Interviewer: We start with an 89-residue minibinder against a Bacteroidota 2-amino-4-hydroxy-6-hydroxymethyldihydropteridine pyrophosphokinase.

Target: MKINQVYLGLGSNLGNRQENLNMARLQISQNVGSIIAQSAIYETAAWGLKEQNDFLNQVICVSTKLQPLEVLAAVLAVELAMGRKRDLKWGARLIDIDVLYYNNEIIQLPELVVPHPFIQERRFVLAPLAEIAGALLHPQLQLSNAQLLEVCADTSEVRKKQ

Starting binder: SAEELKRRAIELMDELDEVGDEFVDRFADAAGTPLGLAFLFTRKAAKDATQALEASDPRDARAYRAKLRELRRLIDKLREILEELEAEQ

The two are predicted to dock like this:
């Protein structure tokens, strides 16, 4: 029986953002696997086309028996269901769940690229990721998340919330 | 114009939300089937396309229009999958 470690990025910028993250973690624990680590909540400025609040972001580590595409399908179903329960105008953008790492694997499928292709370019991902997995090596770039955060060119302000 | 292109992008993003809501409302039980999985994965591709648009400068009109066409294509595919799900009922 193989247990896999998966790092997921969570983001919310609509509605009660904290409660959206709380609900996403609950749904993930029920549909993907046990949450074995979670970062603090981080806030970053909004950059979308629609009028939006600042993002809240969090990274979690999940212990799961699911295969990579099964993880992807489960998190996509959570995203979709959460968007529907709130309000039509807050649909699919209410919560975003990204697959950042799956073990130390490199996966390049039409549906799924792991490690997530832009980890090294996004401070709002790297800050929470370095908090809980700073020593973990990116299997393609061969740098730790702490090192990636140190050299990240993204200068966007990312503030740790409590 | 850049403003017109931004407006079109927002309209497509709203349509993507509507298509997702229809799947949840009518076909949630099919999520584990081949058509349901095709819907979920196609929707992920559409969400990635919206992120690409949000990171893009609409003043680069040629490149921006190409991204709008891709999002349109993905939404059309989602609607086709919904039609196939309907036919299976």
């Amino acid at each position: 029986m193989k247990i896999n470690q998966v790092y997921l990025g969570l983001g919310s910028n609509l509605g009660n953002r904290q409660e959206n993250l709380n609900m996403a973690r609950l749904q993930i624990s029920q549909n993907v696997g046990s949450i074995i680590a979670q970062s603090a909540i981080y806030e970053t400025a909004a950059w979308g086309l629609k009028e939006q609040n600042d993002f809240l972001n969090q990274v979690i580590c999940v212990s799961t028996k699911l295969q990579p595409l099964e993880v992807l399908a489960a998190v996509l179903a959570v995203e979709l269901a959460m968007g529907r329960k709130r309000d039509l105008k807050w649909g699919a953008r209410l919560i975003d769940i990204d697959v950042l790492y799956y073990n130390n694997e490199i996966i390049q499928l039409p549906e799924l690229v792991v490690p997530h292709p832009f980890i090294q370019e996004r401070r709002f991902v790297l800050a929470p990721l370095a908090e809980i997995a700073g020593a973990l090596l990116h299997p393609q770039l061969q740098l730790s998340n702490a090192q990636l955060l140190e050299v990240c060119a993204d200068t966007s302000e990312v503030r740790k919330k409590q | 114009s850049a403003e017109e292109l931004k407006r079109r992008a927002i309209e497509l993003m709203d349509e993507l939300d509507e298509v997702g809501d229809e799947f949840v409302d009518r076909f949630a039980d099919a999520a584990g089937t081949p058509l349901g999985l095709a819907f979920l994965f196609t929707r992920k591709a559409a969400k990635d396309a919206t992120q690409a648009l949000e990171a893009s400068d609409p003043r680069d009109a040629r490149a921006y229009r190409a991204k709008l066409r891709e999002l349109r294509r993905l939404i059309d595919k989602l609607r086709e999958i919904l039609e196939e799900l309907e036919a299976e009922q």

How does it sit?

Designer: Two binder helices make the contacts. The first rests against target Leu49 and Leu80 and forms salt bridges with Lys50 and Arg84. The second covers target Leu72, Ala73 and Leu76 and pairs with acidic Glu79 and Asp96. Every structure and binding outcome here comes from computation, not measurement.

Interviewer: Take Leu40→Phe, Phe41→Ile and Arg43→Lys on the second helix. The originals lie against the target helix spanning Leu72 to Leu80.

Designer: This design comes out far behind in the prediction, with no reliable placement on the target. Reshaping neighboring hydrophobic side chains may spoil the fit, but no single replacement can be blamed.

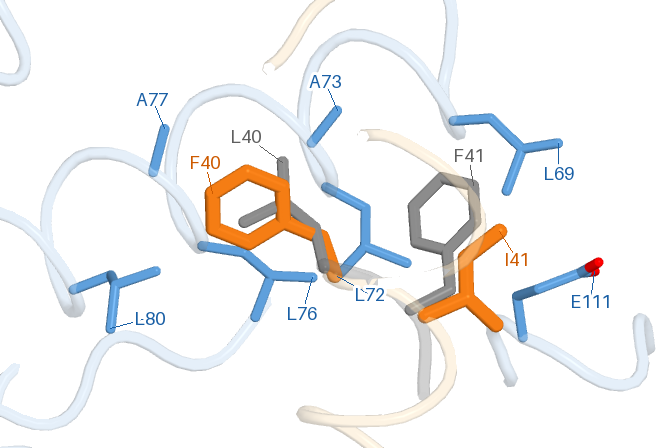
Phe41→Ile and Leu40→Phe, overlaid on the earlier pose near target Leu72, Leu76 and Leu80, with old side chains gray, new ones orange and target residues blue. Throughout, dashed lines are the polar contacts of just the one model drawn; the discussion ignores those that don't recur across predictions.

Interviewer: What about Lys44→Arg? The lysine touches target Leu72 and Leu76.

Designer: It is predicted to destabilize the complex greatly. Arginine keeps only Leu76, the binder shifts, and a salt bridge to target Lys50 disappears. The charge is unchanged, so the broader tip may be responsible.

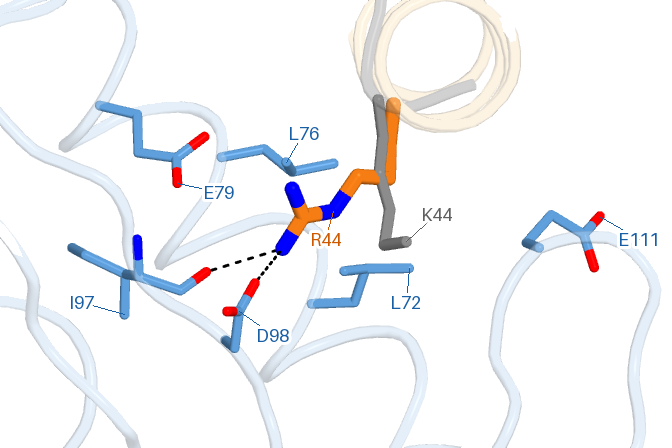
Lys44→Arg near target Leu72, Leu76 and Asp98.

Interviewer: And Lys44→Trp, against those same leucines?

Designer: That falls far behind in the prediction, and its position becomes uncertain. The rigid double ring may be hard to accommodate.

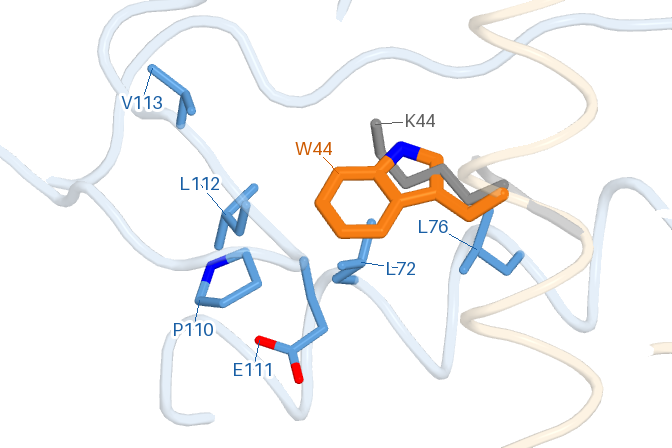
Lys44→Trp, overlaid on the earlier pose near target Leu72, Leu76 and Glu111.

Interviewer: On the first helix, Gly20 only grazes target Leu80. What does Gly20→Tyr do?

Designer: It is predicted to stabilize the complex greatly, and becomes the current lead. Tyrosine packs against target loop residues Ala92 and Arg93, probably filling space glycine left empty. Binder Asp21 gains a hydrogen bond to the Ala92 backbone, and binder Asp25 pairs with target Arg86.

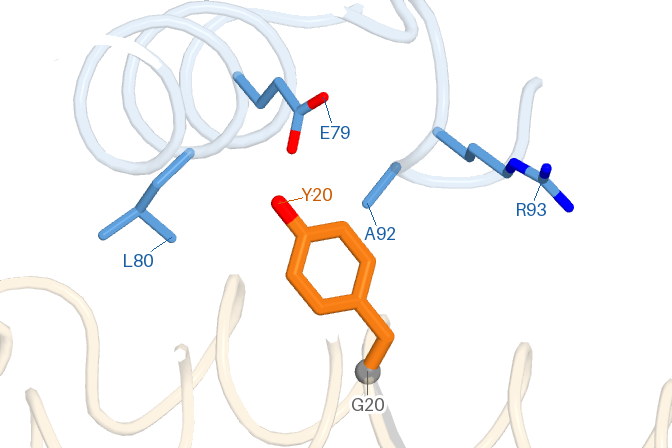
Gly20→Tyr near target Ala92 and Arg93, with the old binder overlaid on the new pose.

Interviewer: Next, Val24→Ser with Leu40→Trp. Valine contacts target Leu80, Gly83, Arg84 and Ala92, while leucine contacts Leu76.

Designer: The pair comes out far behind in the prediction. Tryptophan reaches more of the target helix, but serine hardly makes contact, the binder moves, and the links to the Ala92 backbone and Arg86 vanish. Lost hydrophobic packing or added bulk could be the cause.

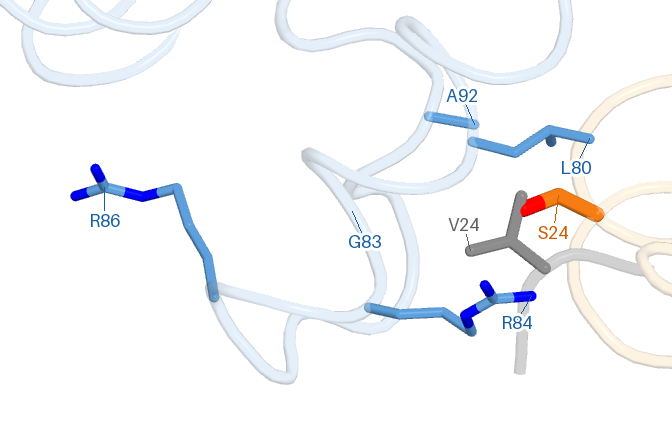
Val24→Ser near target Leu80, Arg84 and Ala92.

Interviewer: How about Lys47→Arg and Ala55→Ile on the second helix? Lysine pairs with target Asp96, and alanine has no lasting contact.

Designer: This design comes out ahead in the prediction, and both replacements join the current lead. Arginine keeps the salt bridge, despite nearing positive target Arg93. Isoleucine reaches target Phe118, Glu121 and Arg122, while binder Gln51 gains hydrogen bonds to target His116 and Arg122. The extended interface plausibly helps, though the credit is shared.

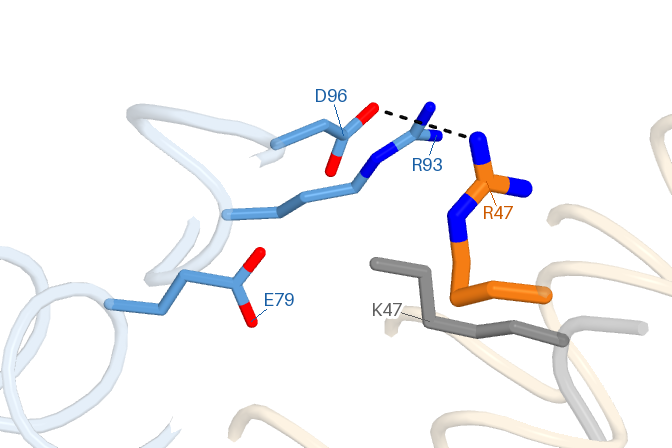
Lys47→Arg near target Glu79, Arg93 and Asp96.

Interviewer: Then Asp29→Glu with Arg47→Gln? The old residues form salt bridges with target Arg84 and Asp96, respectively.

Designer: They are predicted to destabilize the complex. Both new side chains merely brush those partners, so losing the charge pairs probably outweighs any relief from repulsion by target Arg93.

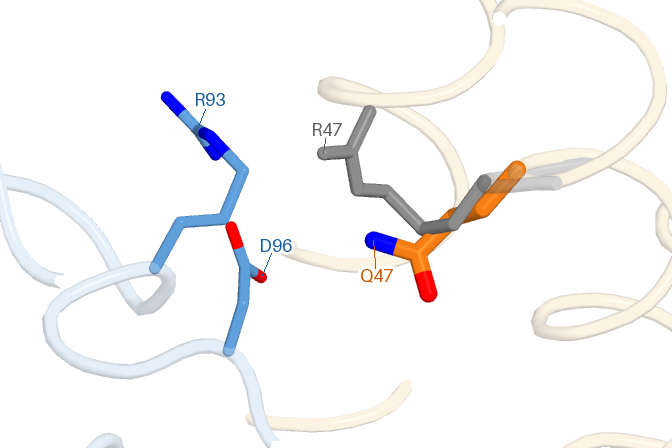
Arg47→Gln near target Arg93 and Asp96.

Interviewer: First-helix Met13 rests on target Trp47. What happens with Met13→Gln?

Designer: The prediction is about level, so methionine stays. Glutamine contacts target Lys50 instead, suggesting this loop accepts different arrangements.

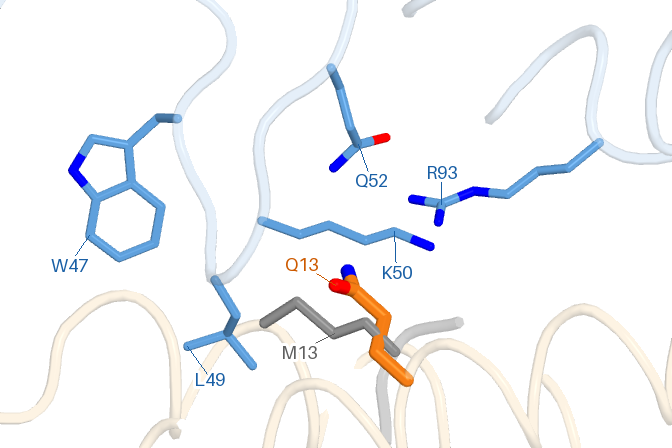
Met13→Gln near target Trp47 and Lys50.

Interviewer: Consider Ala9→Leu, Phe23→Tyr and Phe41→Tyr. Their present partners on the target are, in order, Trp47 faintly, Leu80, and Leu72, Leu76 and Glu111.

Designer: Together they are predicted to destabilize the complex severely. Leucine finds no stable partner, both tyrosines keep the old ones, and a salt bridge to target Arg84 is lost. Polar hydroxyls beside leucines may be costly, but the contacts don't explain so large a drop.

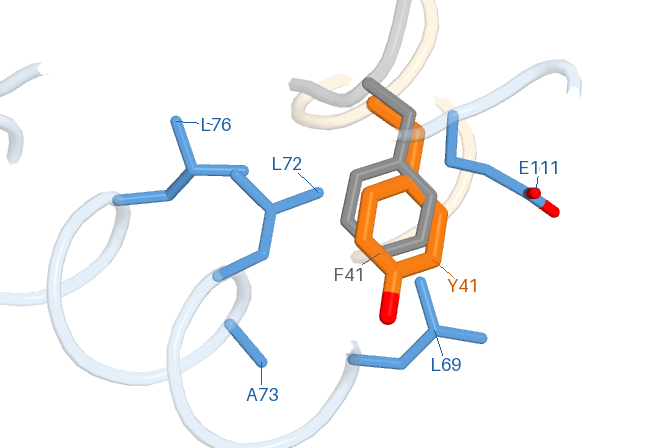
Phe41→Tyr near target Leu72, Leu76 and Glu111.

Interviewer: What of Ala30→Phe, Lys44→Tyr and Asp48→His? Alanine has no regular contact, lysine now touches target Leu76 and pairs with Asp98, and the binder's aspartate sits near that same acid.

Designer: The combination comes out ahead in the prediction and becomes the current lead. Tyrosine packs against target Leu72, Leu76 and Asp98 and hydrogen-bonds to the Val99 backbone. Histidine meets target His116 and Pro117, removing a likely repulsion between acids. Either could help, while Phe30 is carried along without a lasting contact.

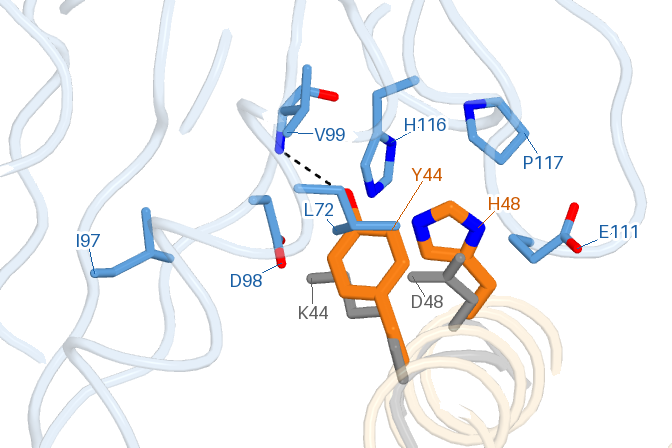
Lys44→Tyr and Asp48→His near target Leu72, Asp98, Val99 and His116.

Interviewer: Now Leu37→Trp and Glu54→Met. Leucine skims target Ala73, while glutamate packs on target Trp47 and makes a backbone hydrogen bond with it.

Designer: The prediction hardly moves, and neither is kept. Tryptophan packs on Ala73 and methionine on Trp47, but the hydrogen bond and some packing elsewhere go, perhaps cancelling any gain.

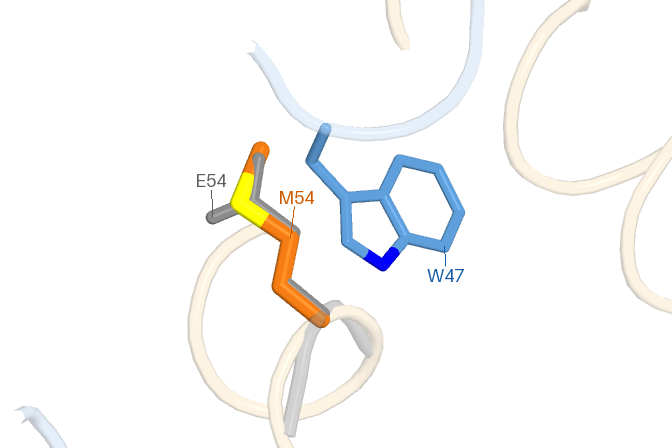
Glu54→Met beside target Trp47.

Interviewer: Binder Arg43 pairs with target Glu79 but lies near Arg93. How does Arg43→Phe fare?

Designer: It roughly ties in the prediction, so arginine remains. The ring packs against Arg93, and giving up both an attraction and a repulsion may even out.

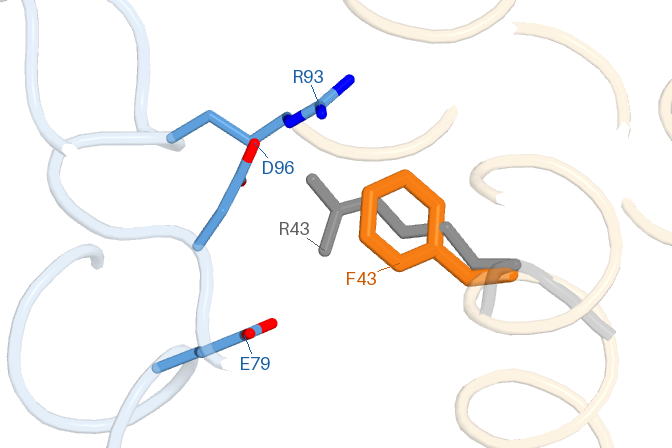
Arg43→Phe near target Glu79 and Arg93.

Interviewer: Suppose we combine Tyr44→Trp, Gln51→Phe and Glu54→Trp. The originals hydrogen-bond with the target: tyrosine to Val99, glutamine to Asp98, His116 and Arg122, and glutamate to Trp47.

Designer: That comes out behind in the prediction. The rings pack against target residues including Val99, Phe118 and Trp47, but those hydrogen bonds disappear, and the first helix loses contact with Trp47. Bulk seems a poor substitute for matched polar groups.

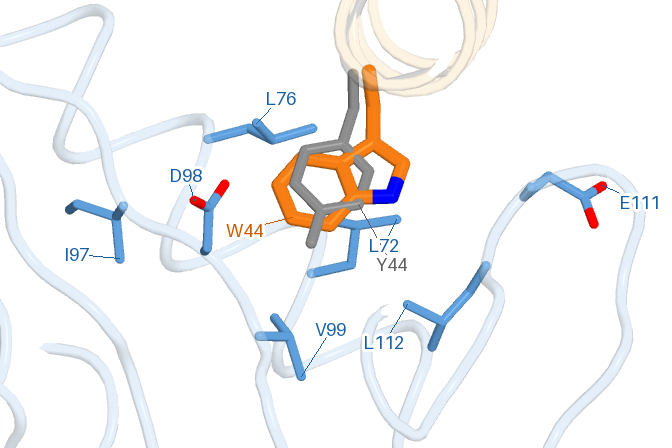
Tyr44→Trp near target Leu72, Asp98 and Val99.

Interviewer: And Tyr20→Leu, Phe41→Gln and Glu54→Pro? Tyrosine touches target Ala92, phenylalanine covers Leu72, Ala73, Leu76 and Glu111, and glutamate meets Trp47.

Designer: This design is predicted to destabilize the complex. Leucine still reaches Ala92 and proline Trp47, but glutamine retains only Glu111. Uncovering the hydrophobic patch is a likely cost, and proline may also strain the helix.

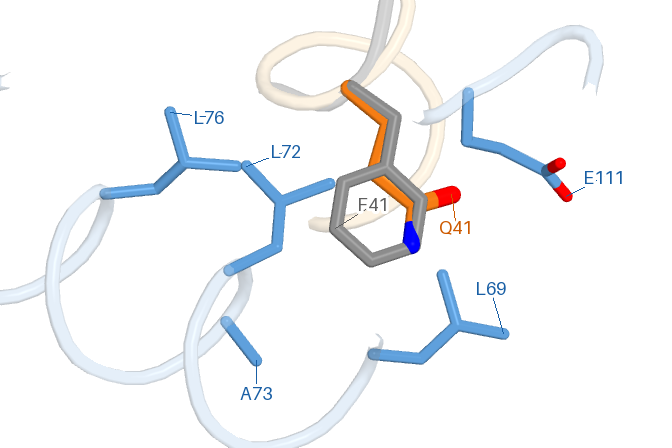
Phe41→Gln near target Leu72, Ala73, Leu76 and Glu111.

Interviewer: What about Lys6→Ile, Asp21→Glu and His48→Ile? On the target, lysine touches Trp47 and Leu49, aspartate bonds to the Ala92 backbone, and histidine meets His116 and Pro117.

Designer: It lands far behind in the prediction, and the binder shifts. The isoleucines keep only Trp47 and His116, respectively, while glutamate moves to target Arg84. Its extra length may break the backbone bond, though that effect isn't isolated.

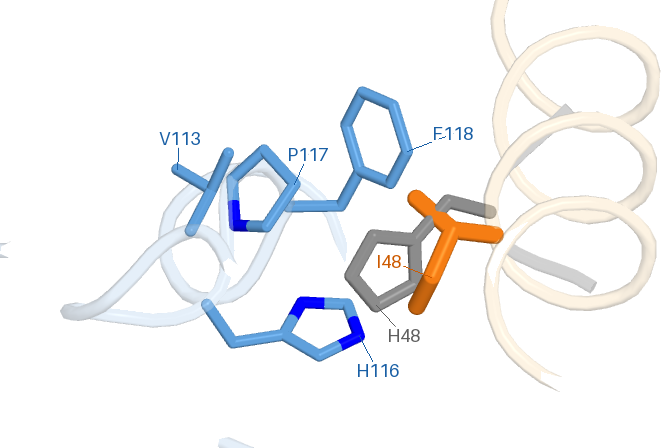
His48→Ile near target His116 and Pro117.

Interviewer: Next, Tyr44→Arg with Leu53→Val. Tyrosine spans the target leucines and the Val99 strand, while binder Leu53 lightly touches target Trp47.

Designer: The pair is predicted to destabilize the complex. Valine has no consistent contact. Arginine forms salt bridges with target Glu79 and Asp98 but loses Leu76 and the Val99 bond. As with the earlier arginine here, shape seems to matter more than charge.

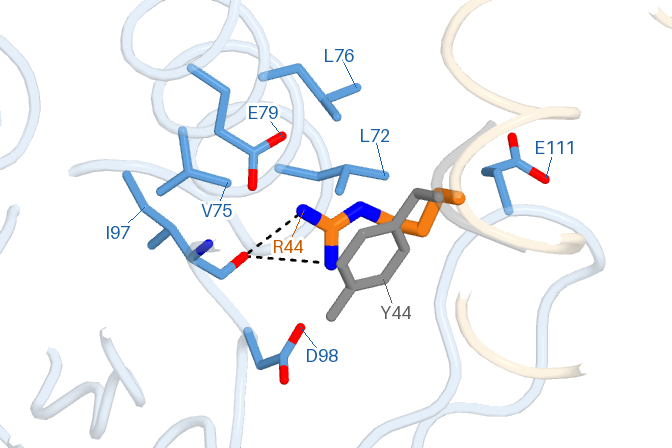
Tyr44→Arg near target Leu72, Glu79 and Asp98.

Interviewer: And His48→Val alone, where histidine contacts target His116 and Pro117?

Designer: The prediction is essentially unchanged, so histidine stays. Valine keeps only Pro117. The ring thus looks dispensable, and any earlier benefit here may have come from removing the acid.

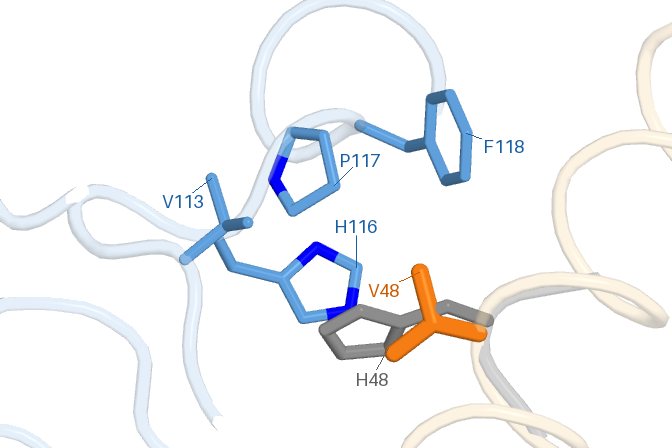
His48→Val near target His116 and Pro117.

Interviewer: Which design is best overall?

Designer: The one carrying Gly20→Tyr, Ala30→Phe, Lys44→Tyr, Lys47→Arg, Asp48→His and Ala55→Ile. It comes out far ahead of the start in the prediction, with a confidently modelled interface.

Final binder: SAEELKRRAIELMDELDEVYDEFVDRFADFAGTPLGLAFLFTRYAARHATQALEISDPRDARAYRAKLRELRRLIDKLREILEELEAEQ

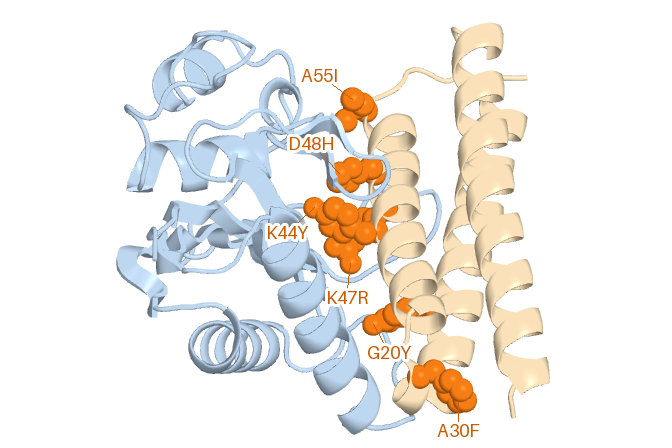
The whole final complex, with the target pale blue, the binder pale orange and side chains that differ from the start as orange spheres.

Interviewer: So what does this target want from a binder?

Designer: The predictions favor hydrophobic cover for the target helix from Leu72 to Leu80, supplied by binder Phe23, Val24, Leu40 and Phe41. The clearest single gain is binder Tyr20 against the target's Ala92 loop, with Asp21 bonding to that backbone. Binder Asp25 and Asp29 complement target Arg86 and Arg84.

On the second helix, they favor Tyr44 for combined packing and hydrogen bonding, positive Arg47 facing target Glu79, Asp96 and Asp98, an uncharged residue at 48, polar Gln51, and hydrophobic Ile55 against target Phe118. Binder positions 13 and 43 look more tolerant.

They argue against arginine or tryptophan at binder position 44. More tentatively, since these replacements came in groups, avoid polar groups at 23, 24 or 41, extra bulk at 40, and giving up the charge at 47 or the hydrogen bonds at 21 and 51.